# Antibody Fv design against a PF11823 family protein

The target was a PF11823 family protein from the Terrabacteria group.

Target sequence: MRYVALFYSHFGAIRFHGLCQKAGWSARMGPVPRALSSSCGTCVRYEGERPCPVPTMPEEVEGIFEEEEEGYRKVFARED

Starting Fv, with heavy (HC) and light (LC) chains each numbered sequentially: VH: DVQLQESGPGLVKPSQSLSLTCTVTGYSNPSGYPDNWIRQFPGNELEWMGYINYRGHTVYNPSLKSRISITRDTSKNQFFLQLNPVTTEDTATYYCARSDSFTGVPDYWGQGTLVTVSA VL: DIKMTQSPSLMSASPGEKVTMTCSASSSVYLLYWYQQKPRSSPKPWIYLAENRASGVPARFSGSGSGTSYSLTISSMEAEDAATYYCQQILEYPYTFGAGTKLEIK

The predicted pose of the binder on its target:
């Protein structure tokens, strides 16, 4: 499945990208899509078997969306 | 610019609680940076103890998780370390440090405060 | 915990010599940082993300590596470069440091 992760900070994107690399997942950093809104202008677009490459969601992650043919479906949102 | 300063008792007895304060002064962009506690043992080994982020969430080194607490008072620009109970193995220089939200690097470090744990 | 191993633990270099020290990780880290520390001072950020110099770091310093193997290089040793250098990974908790390489001037 293809995902877009959003972050509270640029470093959050850098670390998440590294976690994806370690998991062997295809991932790249890039600008947040116009259809989405984030505290930081950088997202990670990635392919994986699940939304997160590690068991515990990183504190830097603001939200995760699954890419669909015509949009995005929210699969994680930080509420705290 | 941004300055960090550790304060607290320099001598603590075994089995008691170690409490330190980090006071942050100067201007800092509130861009999601975590505030860390890092200690350096007499043999110069460095240990990351944990952090508290701007949302109030904490992450601790698992080796300390039953003993460590990091808290903050945002109205005073302070964050705190508690380590309870301590042993002589906790003798170290304690640093507070603020990470940059862009690179993740602790850009700003306090001068450090030596804490000796001794009967 | 990811173990960071630095080598050598102690080295000396004459002014003008090229210096290389290494940092290896027990598993891939990708996010690798270097610090310089002088006596009675806090560690200073030196290289971030394996290869980028922190602000104010002289151009003679460079970092390289990926995965589990990283290096810090000084192209031409200067007396002010005598210090202890630490690596740290910040990919996985806990954010572990290496034991340091102490660099002395001959």
């Amino acid at each position: 499945m293809r995902y877009v992760a959003l972050f509270y900070s640029h470093f959050g994107a850098i670390r998440f990208h590294g976690l994806c690399q370690k998991a062997g997942w295809s991932a790249r950093m890039g600008p947040v899509p116009r259809a989405l809104s984030s505290s930081c202008g950088t997202c990670v677009r990635y392919e994986g078997e699940r939304p997160c490459p590690v068991p515990t969601m990183p504190e830097e992650v603001e939200g995760i969306f699954e890419e669909e043919e015509e949009g995005y479906r929210k699969v994680f949102a930080r509420e705290d | 610019d941004v300055q960090l300063q550790e304060s607290g008792p320099g001598l603590v007895k075994p089995s008691q609680s170690l409490s330190l304060t980090c006071t942050v002064t100067g201007y800092s962009n509130p861009s999601g940076y975590p505030d860390n506690w890092i200690r350096q043992f007499p043999g110069n080994e460095l240990e990351w103890m944990g952090y508290i982020n701007y949302r109030g969430h904490t992450v601790y080194n698992p080796s300390l998780k039953s003993r460590i607490s990091i808290t903050r008072d945002t109205s005073k620009n302070q964050f705190f370390l508690q380590l309870n109970p301590v042993t002589t193995e906790d003798t170290a220089t304690y640093y507070c440090a603020r990470s940059d939200s862009f690179t993740g690097v602790p850009d700003y470090w306090g001068q450090g405060t030596l804490v000796t744990v001794s009967a | 915990d990811i173990k960071m191993t630095q080598s050598p633990s102690l080295m000396s270099a004459s002014p003008g010599e090229k210096v290389t020290m290494t940092c290896s990780a027990s598993s891939s880290v990708y996010l690798l940082y270097w610090y310089q520390q002088k006596p009675r001072s806090s560690p200073k950020p030196w290289i971030y993300l394996a290869e980028n110099r922190a602000s104010g770091v002289p151009a003679r310093f460079s970092g390289s590596g990926s995965g589990t193997s990283y290096s810090l290089t000084i192209s031409s040793m200067e007396a002010e470069d005598a210090a202890t250098y630490y690596c740290q990974q910040i990919l996985e908790y806990p954010y572990t440091f290496g034991a340091g390489t102490k660099l002395e001037i001959k």

All structures and binding outcomes here were computed, and none was measured.

## The contacts around target F11 and K22

The first candidate carried LC I90L, at a CDR-L3 position where isoleucine rested against target F11. Predicted binding was improved, and this design became the template for further mutations. Leucine met the same ring, so moving the side chain's branch away from the backbone probably gave a better fit.

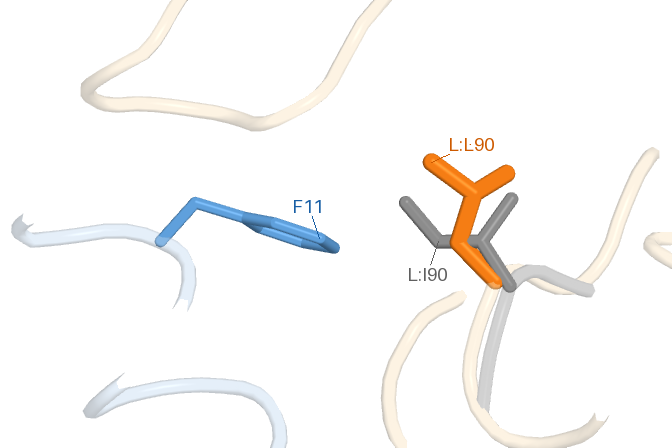
LC I90L is shown beside target F11, with the old side chain gray, the new one orange and the target blue. These views use one predicted model apiece and draw its polar contacts as dashes; the text goes by what most predictions agree on, which may be fewer bonds.

Next came HC F102I + LC S27P + LC Y30M + LC L90W. In that order, the old residues touched target H10, hydrogen-bonded to K22, lay across Q21 and K22, and met F11. The candidate came out far behind in the prediction. HC I102 and LC W90 kept their partners, but LC P27 lost the hydrogen bond and LC M30 shifted to target G18 and Q21. A looser hold on target K22 or crowding at F11 may have been responsible.

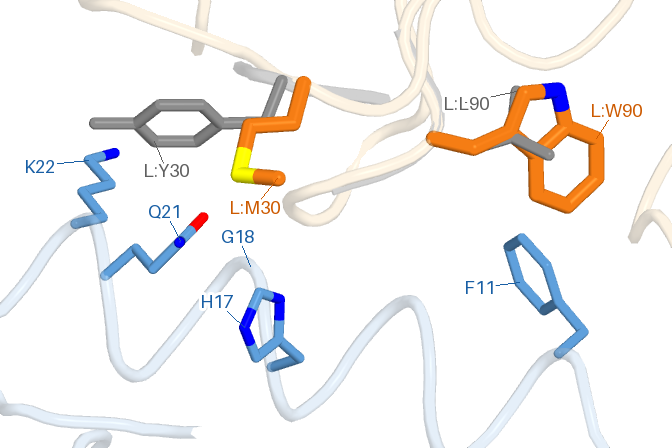
LC Y30M + LC L90W is shown with target F11, G18, Q21 and K22.

HC G32R + HC H57S + HC F102D + LC Y30Q replaced a glycine with no steady partner and the residues lying against target E59, H10 and the Q21/K22 pair. Predicted binding was reduced. HC R32 reached target Y8 as HC Y54 and HC R55 left it, and HC S57 only grazed target E59. New hydrogen bonds, including HC D102 to the target F11 backbone and LC Q30 to target Q21, apparently did not offset the lost packing.

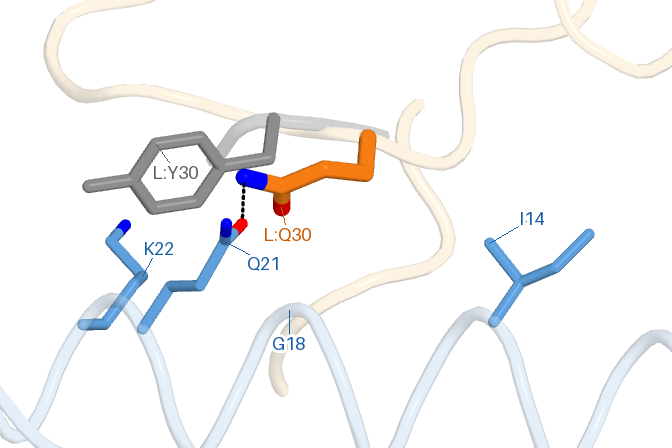
LC Y30Q is shown with target I14, G18, Q21 and K22.

In HC Y54W + HC G104I + LC S27E + LC L91Y, the old HC residues lay against target Y8 and brushed F11. LC S27 had bonded to target K22, while LC L91 nestled against target G18, L19 and K22 and bonded to R15 through its backbone. Predicted binding was sharply reduced, and the Fv could not be placed reliably. Added bulk was a plausible cause, though no contacts were available to confirm it.

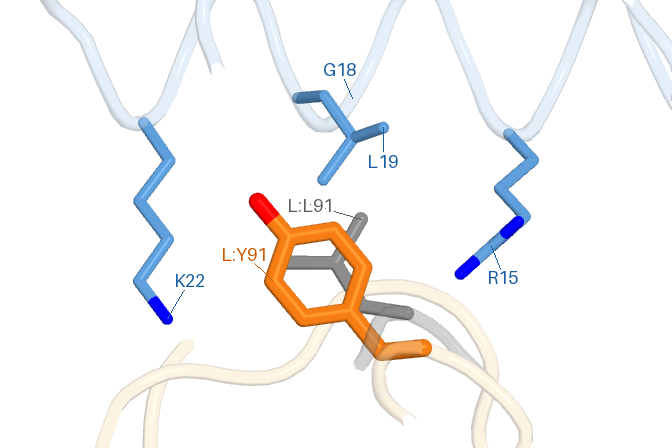
LC L91Y is shown with target R15, G18, L19 and K22.

## The HC loops at target H10, F11 and E59

HC H57N + HC S101A + HC F102D + LC Y30Q altered the partners of target E59, the F11 backbone, H10 and Q21/K22, respectively. This candidate fell behind the template in the prediction. HC N57 gained a hydrogen bond to target E59, and HC A101 kept its backbone bond. However, HC D102 only skimmed the surface and LC Q30 moved to target G18, suggesting that lost packing outweighed the polar gains.

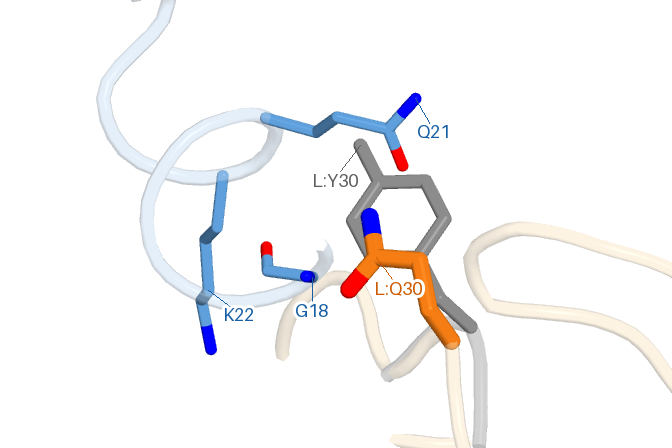
LC Y30Q is shown with target G18, Q21 and K22.

The same positions, with the same original contacts, were changed in HC H57S + HC S101L + HC F102K + LC Y30R. Predicted binding was greatly reduced. All three new HC residues made only glancing contact, and the backbone bond to target F11 disappeared. LC R30 bonded to target H17 and Q21, while LC S28 let go of target K22. Both chains seemed to have lost anchors.

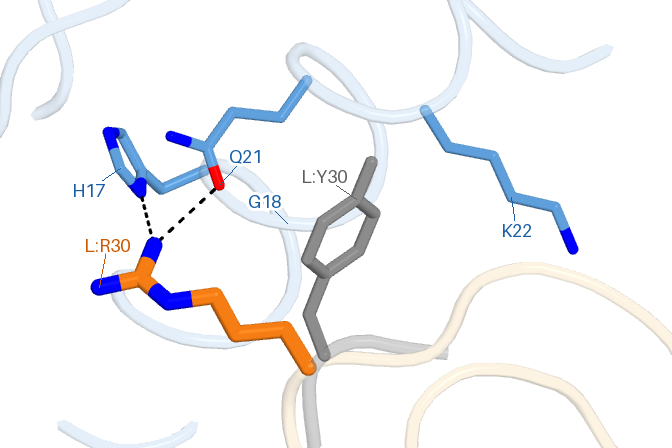
LC Y30R is shown with target H17, G18, Q21 and K22.

HC H57I + HC F102N + HC V105L + LC Y95R followed. HC H57 and HC F102 had rested on target E59 and H10, HC V105 had no steady partner, and LC Y95 had hydrogen-bonded to target R15. The candidate came out ahead in the prediction, and all four mutations joined the template.

HC N102 stayed against target H10 and added a backbone bond to F11, while HC L105 still had no steady contact. HC I57 remained on target E59, which drew new contacts from HC Y51, HC N53 and HC R55. LC R95 formed a salt bridge with target E60 despite the nearby positive charge of target R15. Fuller engagement of this acidic loop probably helped, but no single mutation could be credited.

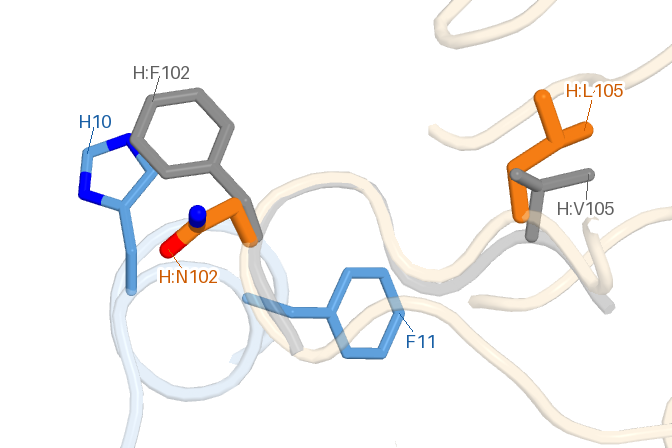
HC F102N + HC V105L is shown with target H10 and F11.

## The helix face from target F11 to K22

HC G104W + LC Y30T + LC L49W + LC L91W changed residues that brushed target F11, covered Q21/K22, met I14 and lay over G18, L19 and K22, respectively. It finished far behind in the prediction, with no dependable binding geometry. Three tryptophans may have been too much for this closely fitted surface.

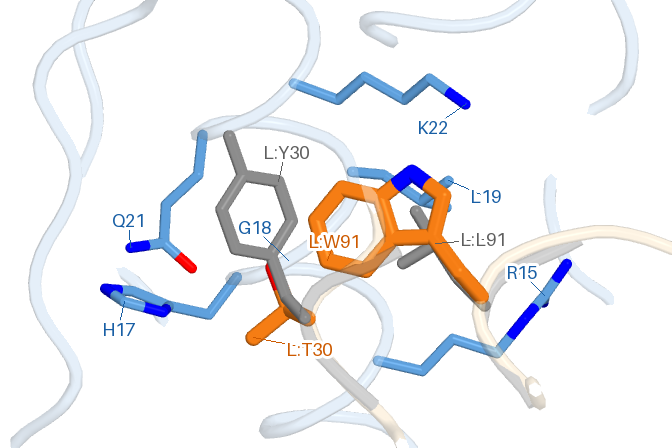
LC L91W + LC Y30T is overlaid on the template's pose, near target R15, G18, L19, Q21 and K22.

LC L91Y alone replaced the leucine lying over target G18, L19 and K22. Predicted binding was strongly reduced. Tyrosine kept those contacts and even bonded to the target G18 backbone, but LC L31 left target I14, and HC R55 lost its salt bridge and hydrogen bond to target E59. The larger ring probably shifted the whole Fv, so that a local gain cost contacts elsewhere.

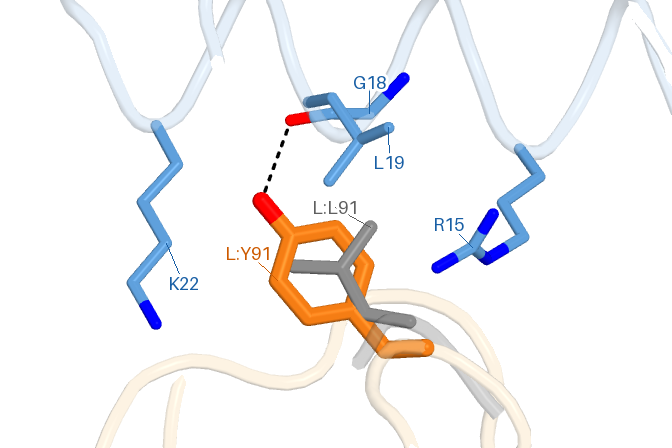
LC L91Y is shown with target R15, G18, L19 and K22.

The next candidate was HC R55K + HC S101G + HC G104R + LC L31T. HC R55 had engaged target Y8 and E59, HC S101 and HC G104 adjoined target F11, and LC L31 sat among target F11, I14 and R15. Predicted binding dropped steeply. No trustworthy complex emerged, leaving the cause unresolved.

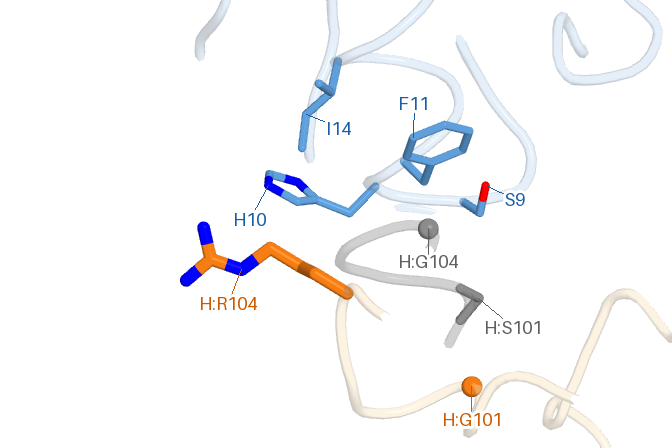
HC G104R + HC S101G is overlaid on the template's pose, near target S9, H10, F11 and I14.

LC L31W changed only the leucine among target F11, I14 and R15. It came out far behind in the prediction, without a reliable placement. The space between these helix side chains probably could not accommodate an indole ring.

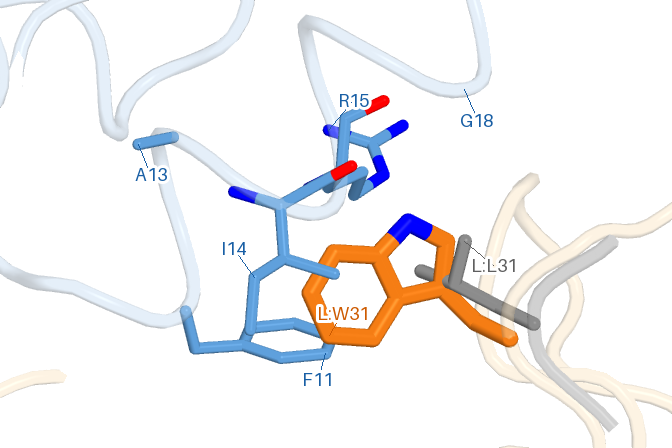
LC L31W is overlaid on the template's pose, near target F11, I14 and R15.

## CDR-H2 and the LC loops

HC Y54R + HC I57M + LC Y30R + LC E92D replaced residues that grazed target Y8, rested on E59, covered Q21/K22 and formed a salt bridge with K22, respectively. Predicted binding was much reduced. LC D92 kept the bridge, and LC R30 turned toward target I14 and H17. Neither new HC residue held a steady contact, and HC Y51 and HC R55 lost bonds to target E59, suggesting that CDR-H2 had loosened.

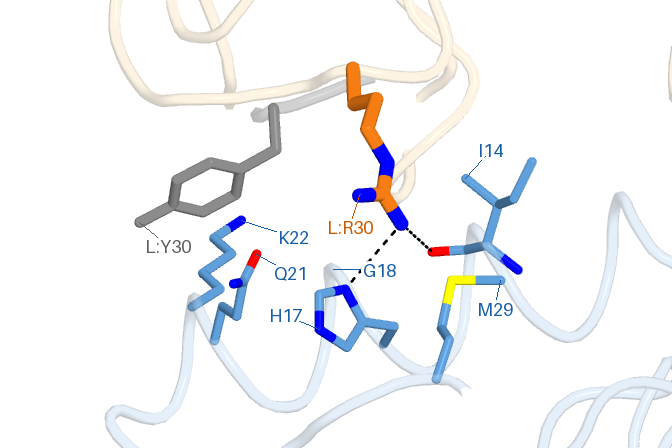
LC Y30R is shown with target I14, H17, Q21 and K22.

In HC Y51G + HC I57K + HC V59P + LC L90P, all three old HC residues bordered target E59, the tyrosine hydrogen-bonding to it, and LC L90 met target F11. The prediction put this candidate behind the template. HC K57 and both prolines kept their neighbors, but HC G51 lost contact and LC R95 lost its bridge to target E60. A weaker grip on the acidic loop was a likely contributor.

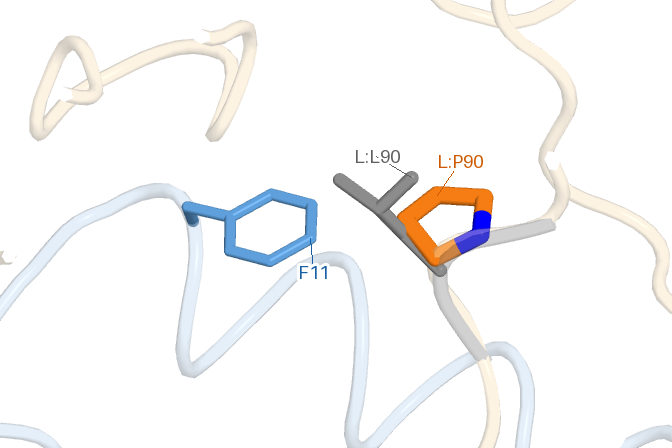
LC L90P is shown with target F11.

HC Y54A + LC Y30F + LC L31G + LC Y33K altered tyrosines that brushed target Y8 (HC Y54), covered Q21/K22 (LC Y30) and brushed F11 (LC Y33), along with the leucine among target F11, I14 and R15. Predicted binding was severely reduced, and the model found no convincing arrangement. Removing the leucine side chain may have left a cavity, although its effect was not isolated.

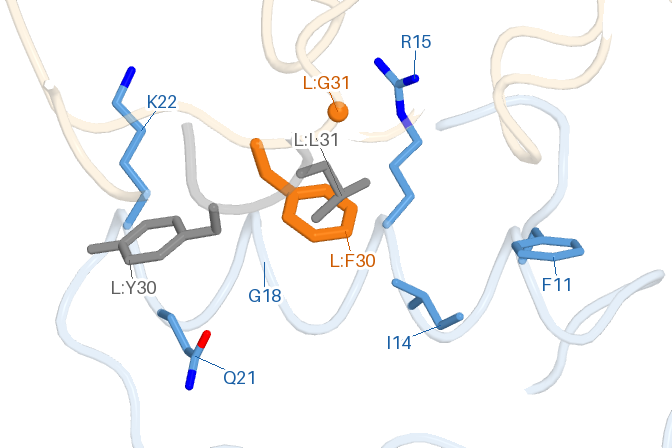
LC Y30F + LC L31G is shown with target F11, I14, R15, Q21 and K22.

## The two ends of the target helix

HC N102S replaced the asparagine that lay against target H10 and bonded to the F11 backbone. Predicted binding was essentially unchanged, and the template kept asparagine. Serine made both contacts, consistent with a main-chain bond that either small polar residue could support.

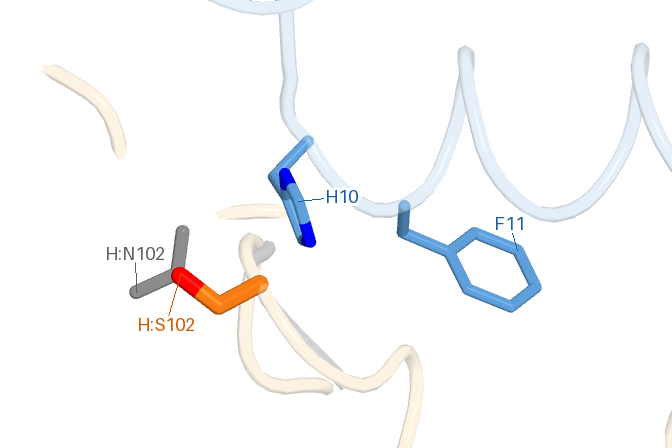
HC N102S is shown with target H10 and F11.

HC Y54H + HC V59N + LC Y30W + LC L91I changed two HC residues that grazed target Y8 and E59, and the LC residues over target Q21/K22 and G18/L19/K22. It came out behind in the prediction. LC W30 and HC N59 kept their contacts, but HC H54 had no steady partner, LC I91 no longer reached target K22, and LC R95 lost target E60. Isoleucine's different branching may have contributed.

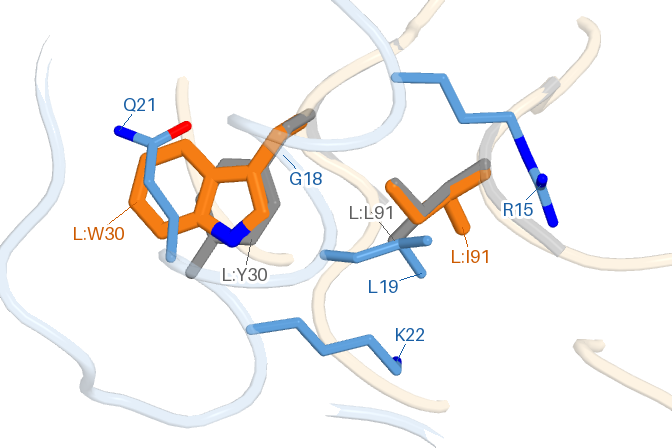
LC L91I + LC Y30W is shown with target R15, G18, L19, Q21 and K22.

## The whole interface

The best design carried HC H57I + HC F102N + HC V105L + LC I90L + LC Y95R. Its predicted binding was greatly improved over the start, and its interface was modelled with confidence.

Final Fv: VH: DVQLQESGPGLVKPSQSLSLTCTVTGYSNPSGYPDNWIRQFPGNELEWMGYINYRGITVYNPSLKSRISITRDTSKNQFFLQLNPVTTEDTATYYCARSDSNTGLPDYWGQGTLVTVSA VL: DIKMTQSPSLMSASPGEKVTMTCSASSSVYLLYWYQQKPRSSPKPWIYLAENRASGVPARFSGSGSGTSYSLTISSMEAEDAATYYCQQLLEYPRTFGAGTKLEIK

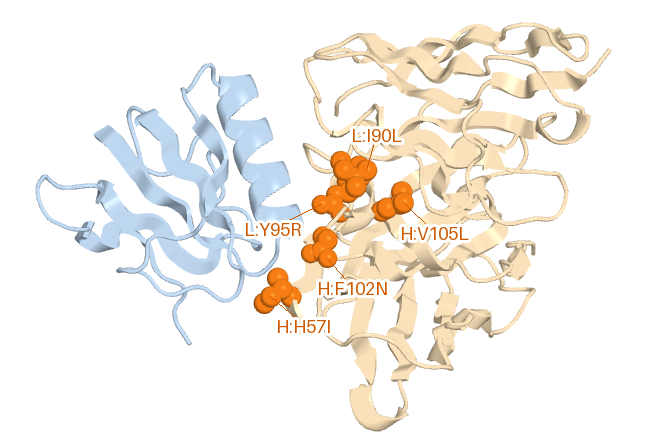
The final complex is shown with the target pale blue, the binder pale orange and the mutated side chains as orange spheres.

Along the target helix, the predictions favored medium-sized aliphatic side chains: LC L90 on target F11, LC L31 among F11, I14 and R15, and LC L91 over G18, L19 and K22. LC L49 and LC Y93 added packing on target I14 and R15. Target K22 was held by hydrogen bonds from LC S27 and LC S28, the negative charge of LC E92 and the ring of LC Y30. At the other end, small residues at HC 101 and HC 102 suited backbone bonding to target F11.

At the target's acidic loop, the predictions favored hydrogen-bond donors and positive charge. HC Y51, HC N53 and HC R55 surrounded target E59, with HC I57 packed alongside, and LC R95 paired with target E60.

The clearest changes to avoid were tryptophan at LC 31 and tyrosine at LC 91, each of which sharply reduced predicted binding alone. Shrinking LC L31, replacing LC Y30 and enlarging HC G104 also accompanied losses, though only alongside other mutations. Overall, the predictions favored holding the helix and the acidic loop together over adding a local contact at the expense of either.